# Side-chain chemistry at a nanobody interface with a family 2 glycosyl transferase

A surface that mixes charged side chains, small hydrophobic ones and exposed backbone poses a difficult problem: a binder must replace the hydrogen bonds that water supplies while also finding something to pack against. The site considered here, formed by helices and a loop of a family 2 glycosyl transferase from Hyphomicrobiales, is such a surface, and the binder is a 112-residue nanobody. All structures and binding effects described here are predicted by computation, not measured.

Target sequence: MQRRSAFLMPVYNPAHDDLTRTVESLLAQTEVADIVIVDDGSRISISEMLVPHDNIVVLRLDRNQGITAALNRGLEYIVSSGYEFVARMDCGDICARNRIAKQKAYMDGHPDTDLLGAFADIVDERGNHLFFEGTSGGRAAIGRKLQDNAAFKHPTFFFRTSWVRKFGGYSTNYPHAEDYEFMRRVHAQGNIECLEDVLLTYEKSSSSISSKNRSAQLWSRLRVQLKYLELASVPAYVGVARTIVTLLVPAPMWARLSQLYWGRTGQRGLAT

Starting nanobody: EVQLVESGGGLVQAGGSLRLSCVASGITISSNWQAWYRQPPGNERDWVATISDGITYYADSVKGRFTVSRDNAKNTLYLQMNSLEPEDTATYYCWDANEQIWGQGTLVTVSS

In silico complex, binder last:
């Protein structure tokens, strides 16, 4: 019997323990979903790192092509295979046992919703809770947040394959901001919502996106902000201005300037 | 300037075939998502077919009769339409998902 939902998880050179824990959380779902893993040219084939499972499909790319290409390859498989929903996932995160059940039930009750997010529990590398991330307050609150940044974490995305058939997958034009552009596009062309349920545990890594990728991400974010600019929206202009300022004052330079003024730990708020 | 230009529309009898072309300039269509839409007279624009990296998707109403393809060397998207029916009468548009742009459209009229 065809499952209605498939997880989409790109991987590149994952730690074995991260891959194992994440896959176990996906297999433990109270409502079964198939798991589509896109191996983006890992040195050790992901198929060799996993115990074979009837509901796991591994799609291996010949070489590393980057996360956007891997995401789109998996989307092409999921959409062409007749699934109704895509559940986005990252290796290294943990999926709540009831995630598929909760998100699918909402989508079944709201046929006009195209993309559904959820709250994530942000934890440190030792598993300690730091904060919850997501957006409460419905479409209007999501729309305001999107003027500045993503409204919920990419690995909480749950969306209709029918929307992808009409409006495409992830854009290749916005490196390191493909999720943000996807959210802005759904907001402009469809309906986006966020559950208040906490459905993902997200590990905040000390090896998170390096400072090398910071400029590329901010530049992509700016280009997305300008593409979807709402001319009558004060938050839109504030979001653009904030991104420009952040781009022009690199984190190392901002740290130096803070030292000259005997700055306190408020540097962290200024560096963002 | 980024443009999509459709051609190949015209009048055809029911059961006939047409091939539409969409030439892209200012963008490269390879590895991107492109689609065909159609707007029947007096109606909203409907999705017809999508292509991404050689994988194709079709609306139920055209599945088995229409084929979307592209020639990356010519930067051109195609729609081969076979077994045309009067209900296929519409202005046909190509769409690029990355730029979210439409072509100007090409009219297809299927007479009974």
């Amino acid at each position: 019997m065809q499952r209605r939902s498939a997880f989409l998880m790109p991987v590149y050179n994952p730690a074995h323990d991260d891959l194992t824990r994440t896959v176990e959380s996906l297999l433990a779902q109270t409502e079964v979903a198939d798991i589509v893993i896109v191996d983006d040219g890992s040195r050790i084939s992901i198929s060799e790192m996993l115990v074979p499972h009837d509901n796991i499909v591994v799609l291996r790319l010949d070489r590393n092509q980057g996360i956007t290409a891997a995401l789109n390859r998996g989307l092409e498989y999921i959409v062409s295979s007749g699934y109704e929903f895509v559940a986005r996932m990252d290796c290294g995160d943990i999926c709540a046992r009831n995630r598929i059940a909760k998100q699918k039930a909402y989508m079944d009750g709201h046929p006009d919703t195209d993309l559904l997010g959820a709250f994530a529990d942000i934890v440190d590398e030792r598993g300690n809770h730091l904060f919850f991330e997501g957006t409460s307050g419905g479409r209007a609150a999501i729309g305001r947040k999107l003027q500045d940044n993503a409204a919920f974490k990419h690995p909480t995305f749950f969306f209709r394959t029918s929307w992808v058939r009409k409006f495409g997958g992830y854009s290749t034009n916005y490196p390191h901001a493909e999720d943000y552009e996807f959210m802005r596009r759904v907001h402009a062309q469809g309906n986006i919502e966020c559950l208040e349920d906490v459905l993902l545990t997200y590990e905040k890594s000390s090896s998170s996106i390096s400072s090398k990728n910071r400029s590329a991400q901010l530049w992509s974010r700016l280009r997305v902000q300008l593409k979807y600019l709402e001319l009558a929206s004060v938050p839109a202009y504030v979001g653009v201005a904030r991104t420009i300022v952040t781009l022009l004052v690199p984190a190392p330079m901002w740290a130096r300037l803070s030292q000259l003024y005997w700055g306190r730990t408020g540097q962290r708020g200024l560096a963002t | 300037e980024v443009q999509l230009v459709e051609s190949g529309g015209g009048l055809v009898q029911a059961g006939g075939s047409l091939r539409l072309s969409c030439v892209a300039s200012g963008i490269t269509i390879s590895s991107n998502w492109q689609a065909w839409y159609r707007q029947p007279p007096g109606n909203e624009r409907d999705w017809v077919a999508t292509i991404s990296d050689g994988i194709t998707y079709y609306a139920d109403s055209v599945k088995g009769r229409f084929t979307v393809s592209r020639d990356n060397a010519k930067n051109t998207l195609y729609l081969q339409m076979n077994s045309l029916e009067p209900e296929d009468t519409a202005t046909y548009y190509c769409w690029d998902a990355n730029e979210q742009i439409w072509g100007q459209g090409t009219l297809v009229t299927v007479s009974s």

Residues are numbered sequentially along each chain rather than by an antibody scheme. Initially, the nanobody's CDR2 lies against the target helix bearing E76, V79 and S80. Its framework meets target R165 and K166, and its CDR3 reaches the target loop from S171 to N173. Each design alters the baseline, meaning the best nanobody so far, and is compared with it.

## 1. A35Y

A35, in the nanobody's CDR1, only grazes target K166. The predicted grip of the A35Y variant on the target loosens, and the substitution is discarded. No reliable pose emerges, so the cause is uncertain, but a phenol ring may need more room than this position offers.

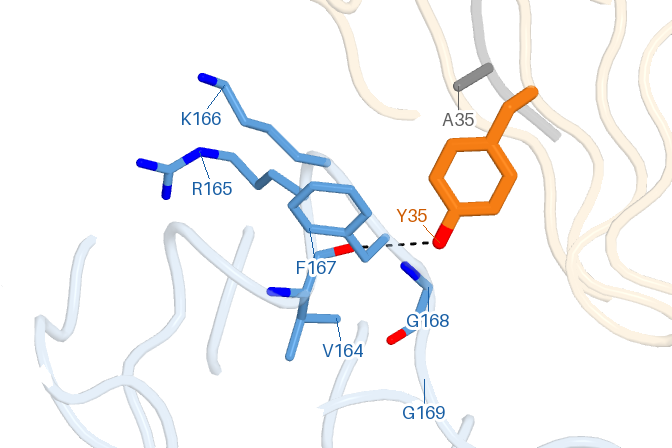
A35Y beside target residues V164 to G169, with the old side chain gray, the new one orange and the target blue, as in all close-ups. The close-ups each come from a single predicted structure, whose polar contacts are dashed; the text follows the consensus of the predictions, so the two can differ.

## 2. I55V

I55, in CDR2, packs against target E76 and S80. Compared with the baseline, I55V is predicted to enhance affinity, and it is carried forward. The shorter valine merely brushes S80, so added contact does not explain the gain. A large hydrocarbon side chain may be poorly matched to these polar neighbours.

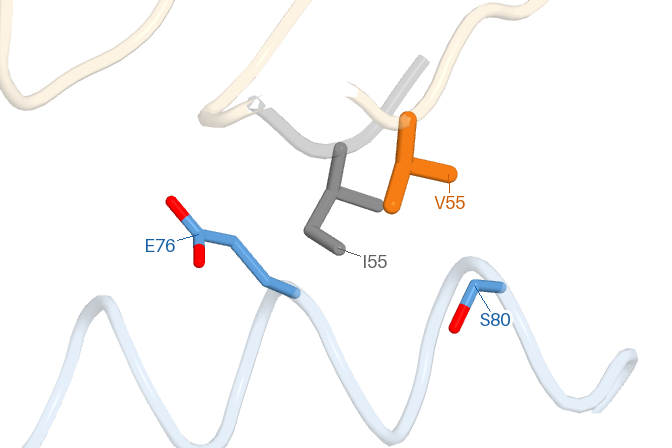
I55V with target E76 and S80.

## 3. D53F/Y57S

In CDR2, D53 holds a negative charge near target E76, while Y57 rests on target V79, S80 and R165. The D53F/Y57S variant shows greatly reduced predicted binding and is rejected. It cannot be placed on the target with confidence. Lost aromatic packing at position 57 could outweigh any relief of charge repulsion, although the phenylalanine may also be responsible.

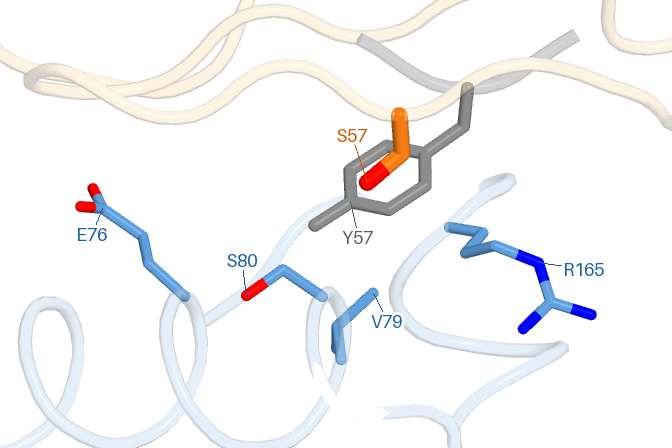
Y57S with target E76, V79, S80 and R165.

## 4. S52P

S52, also in CDR2, packs against target E76 and hydrogen-bonds to it. With S52P, computed binding suffers, and the baseline stands. Proline keeps the packing but has no hydroxyl to offer. The backbone of nanobody D53 and G54 now bonds to E76, while N98 loses its backbone bond to target S171. The rigid ring may shift the binder unfavourably, but these mixed changes do not settle the cause.

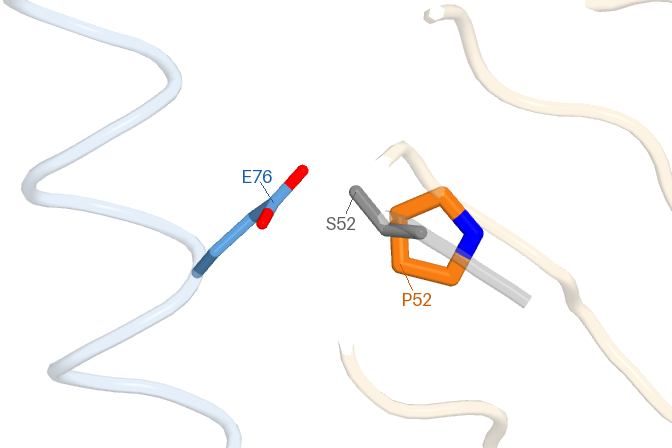
S52P with target E76.

## 5. N98Y

N98, in CDR3, uses both its side chain and its backbone in a hydrogen-bond network with target S171, T172 and N173. The modelled grip of the N98Y variant loosens sharply, and asparagine is retained. No dependable pose is found. Tyrosine is probably too long and bulky to reproduce the close polar contacts of a compact amide.

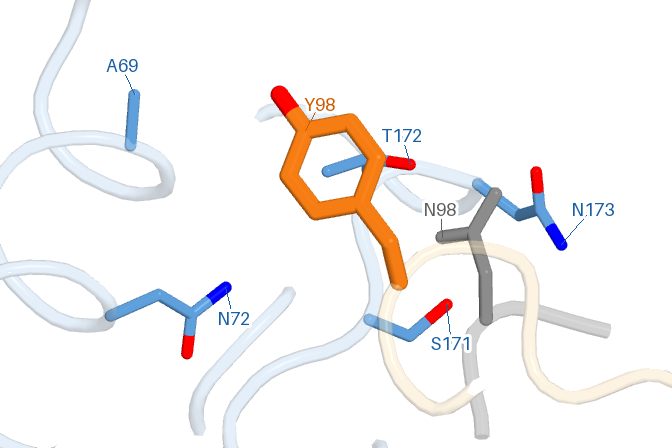
N98Y with target A69, N72, S171, T172 and N173.

## 6. N98D

N98D keeps the shape of the side chain that bonds to target S171, T172 and N173, but exchanges its amide for a carboxylate. It is predicted to reduce affinity relative to the baseline and is not adopted. Aspartate still bonds to S171 and T172 but only packs against N173, and nanobody T50 loses its packing on target R165. The loop appears to prefer a neutral group that can both donate and accept hydrogen bonds.

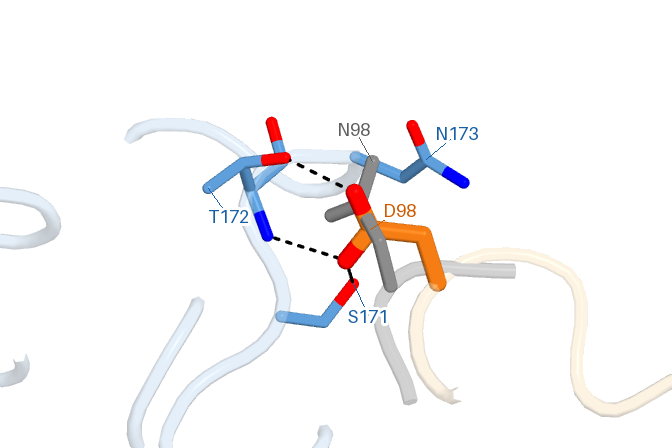
N98D with target S171, T172 and N173.

## 7. S52E/D53W

Both residues replaced here face target E76, with S52 hydrogen-bonded to it and D53 placing a like charge nearby. The S52E/D53W variant shows far weaker predicted binding, and neither substitution is kept. Without a credible pose, any explanation is tentative. Glutamate may repel E76, tryptophan may crowd the helix, or both may contribute.

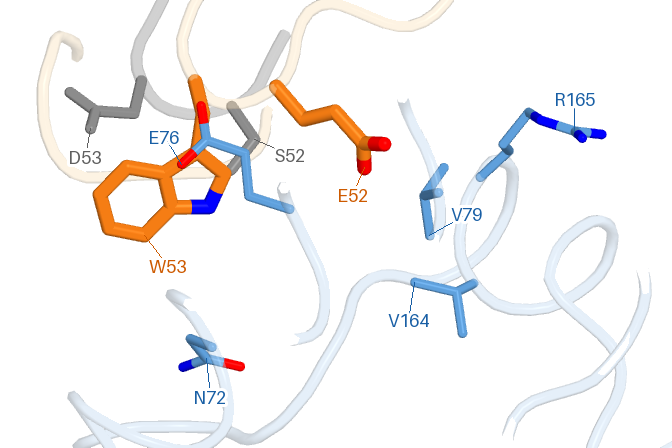
S52E/D53W with target N72, E76, V79, V164 and R165.

## 8. W95T

W95, at the base of CDR3, packs against target F167. Under W95T, predicted binding is essentially unaffected, so the baseline keeps its tryptophan. Threonine makes no persistent contact, but nanobody A97 takes up packing on F167 and E99 forms a salt bridge with target K227. N98 gives up bonds to target S171 and T172 and gains one to the G169 backbone. These rearrangements seem to offset the missing ring.

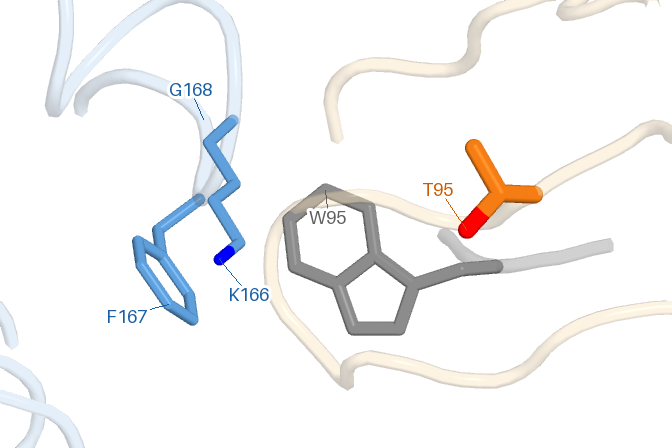
W95T with target K166, F167 and G168.

## 9. S52F

S52F puts an aromatic ring in place of the hydroxyl that bonds to target E76. The computed grip on the target tightens, and this design becomes the baseline. F52 packs against target N72 as well as E76. Nanobody W33 trades its contact with E76 for packing and a hydrogen bond at N72, V55 now packs on E76, and D53 is no longer close to that carboxylate. Broader packing and less repulsion plausibly outweigh the loss of the serine bond and of N98's backbone bond to target S171.

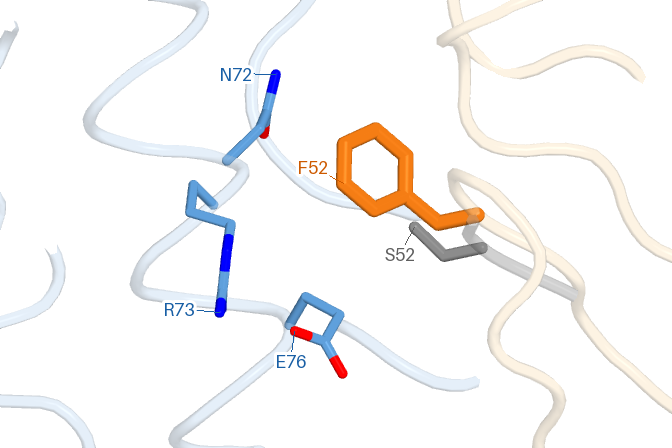
S52F with target N72, R73 and E76.

## 10. T50E

T50, in CDR2, packs against target R165 and hydrogen-bonds to its backbone. T50E is predicted to reduce affinity severely and is discarded. The variant has no well-defined pose. Although glutamate might seem a natural partner for arginine, the existing bond is to the backbone, and a longer, charged side chain probably cannot take the place of threonine's hydroxyl.

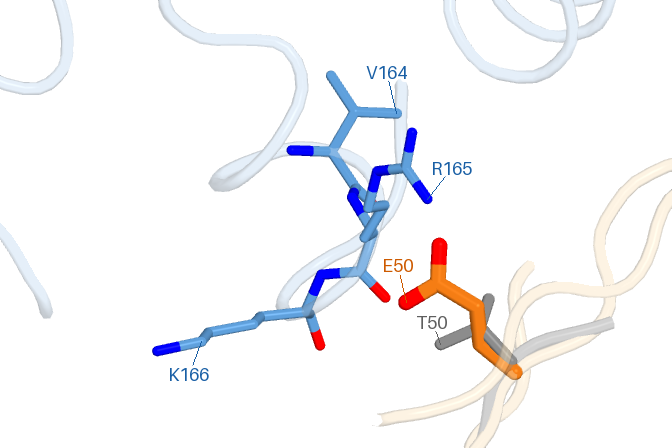
T50E, with the variant laid onto the earlier design's pose, beside target V164, R165 and K166.

## 11. V55G

In the present baseline, V55 packs against target E76. The V55G variant shows about the same predicted binding, and valine stays. Glycine scarcely reaches E76, and nanobody W33 loses its packing on target N72. Hydrophobic contact from position 55 therefore seems to contribute little.

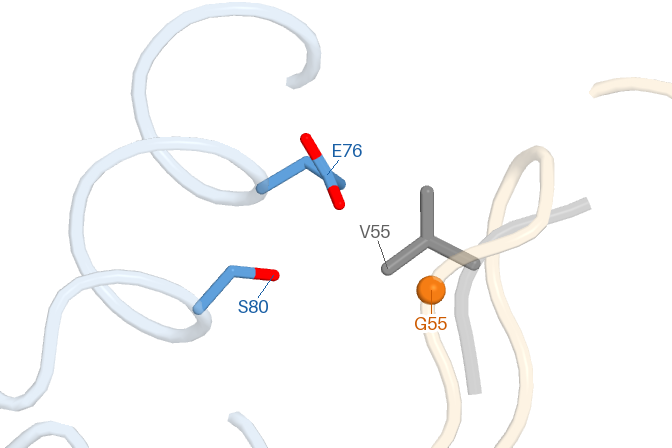
V55G with target E76 and S80.

## 12. V55S

V55S replaces the same valine, lying against target E76, with a small polar residue. Here modelled binding improves, and the serine is carried forward. S55 preserves the packing and adds a hydrogen bond to E76, even though nanobody D53 again approaches that like charge. Taken with the isoleucine, valine and glycine results, this suggests that a donor for the carboxylate matters more than bulk.

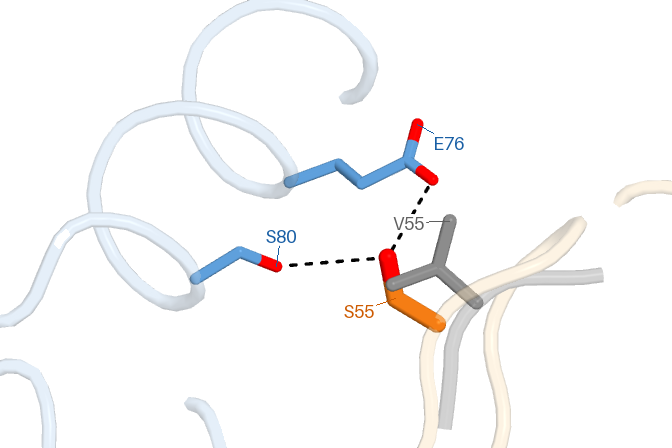
V55S with target E76 and S80.

## 13. A97S/N98L

In CDR3, A97 lightly contacts target F167 and G168, while N98 bonds along the loop from S171 to N173. The predicted grip of the A97S/N98L variant loosens, leaving the baseline in place. Both new residues bond to target S171 through their backbones, and L98 packs on N173, but the bonds to T172 and N173 vanish. Loss of the amide is a likely cause, consistent with the earlier substitutions at position 98, though the serine's share is unknown.

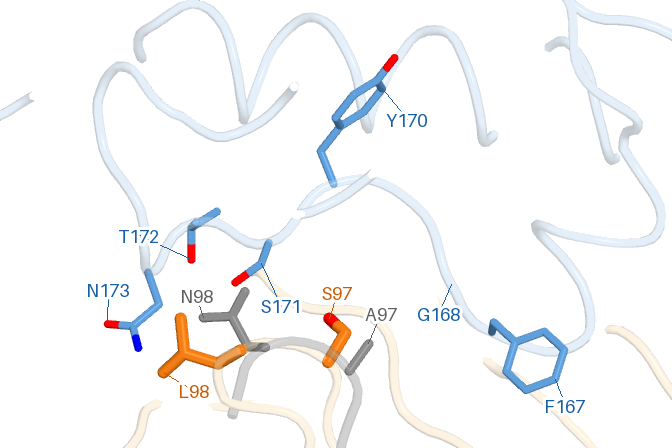
A97S/N98L with target F167, G168 and Y170 to N173.

## 14. Y57I/N98T

Y57 now packs on target V79, S80 and R165 and hydrogen-bonds to S80, while N98 engages the target loop. Against the baseline, Y57I/N98T is predicted to lower affinity greatly, and it is rejected. The nanobody adopts a different pose, in which I57 lies on target E76 and V79 and T98 has no lasting contact. Weakening two separate anchors may permit this shift, but their effects cannot be separated.

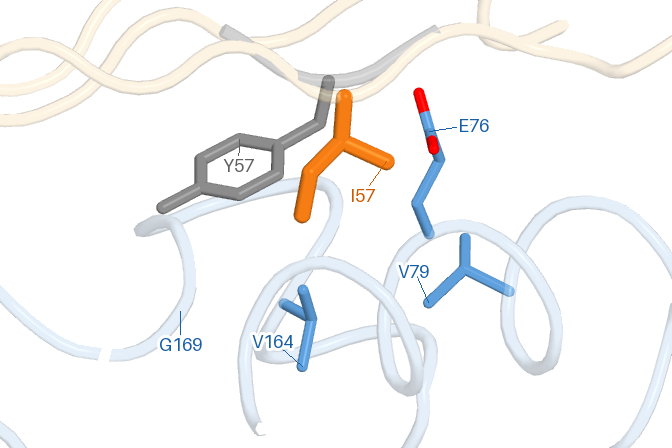
Y57I, with the old binder laid onto the new pose, beside target E76, V79, V164 and G169.

## 15. D53G/Y57W

D53 still carries its charge near target E76, and Y57 spans target V79, S80 and R165. The D53G/Y57W variant shows improved predicted binding and becomes the baseline. W57 packs on V79 and R165 without the tyrosine's bond to S80. G53 makes only faint contact with E76, while the backbone of nanobody G54 gains a bond to it, and N98 loses its bond to target S171. Charge removal, loop flexibility and the larger ring could each help, but neither substitution is tested alone.

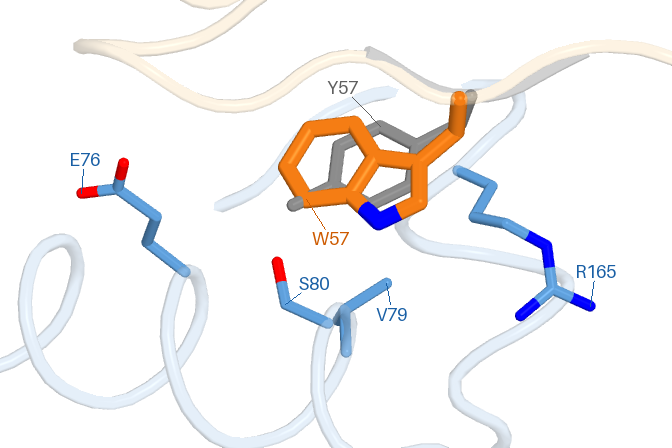
Y57W with target E76, V79, S80 and R165.

## The resulting nanobody

The best design overall is S52F/D53G/I55S/Y57W, with every change in CDR2. Its interface is modelled with confidence, and it is predicted to bind far better than the starting nanobody.

Final nanobody: EVQLVESGGGLVQAGGSLRLSCVASGITISSNWQAWYRQPPGNERDWVATIFGGSTWYADSVKGRFTVSRDNAKNTLYLQMNSLEPEDTATYYCWDANEQIWGQGTLVTVSS

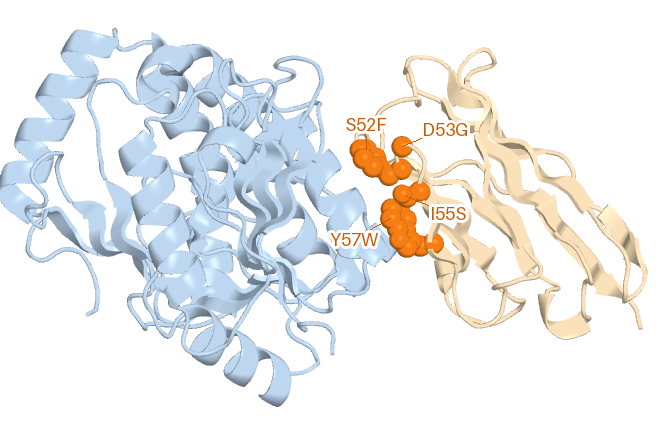
The whole final complex, with the target pale blue, the binder pale orange and the side chains that differ from the start as orange spheres.

## What the target asks of a binder

Along the target helix, the predictions favor an aromatic ring at nanobody position 52, covering N72 and E76, and a small hydroxyl at 55, bonding to E76 and S80. The pairing of glycine at 53 with tryptophan at 57 is also favored, removing an acid near E76 while keeping a ring on V79 and R165.

Elsewhere they favor retaining T50 for the target's R165 backbone, N98 for its polar loop, and the small A35. Nanobody W95 appears replaceable. Nanobody W33, Y37, W47, E99 and Q100 also carry the modelled interface, but their preferences remain untested.

The predictions disfavor tyrosine at 35, glutamate at 50, proline at 52 and every tested replacement of N98. Designs with a bulky ring at 53 or no ring at 57 also fare poorly, although that evidence comes only from paired substitutions.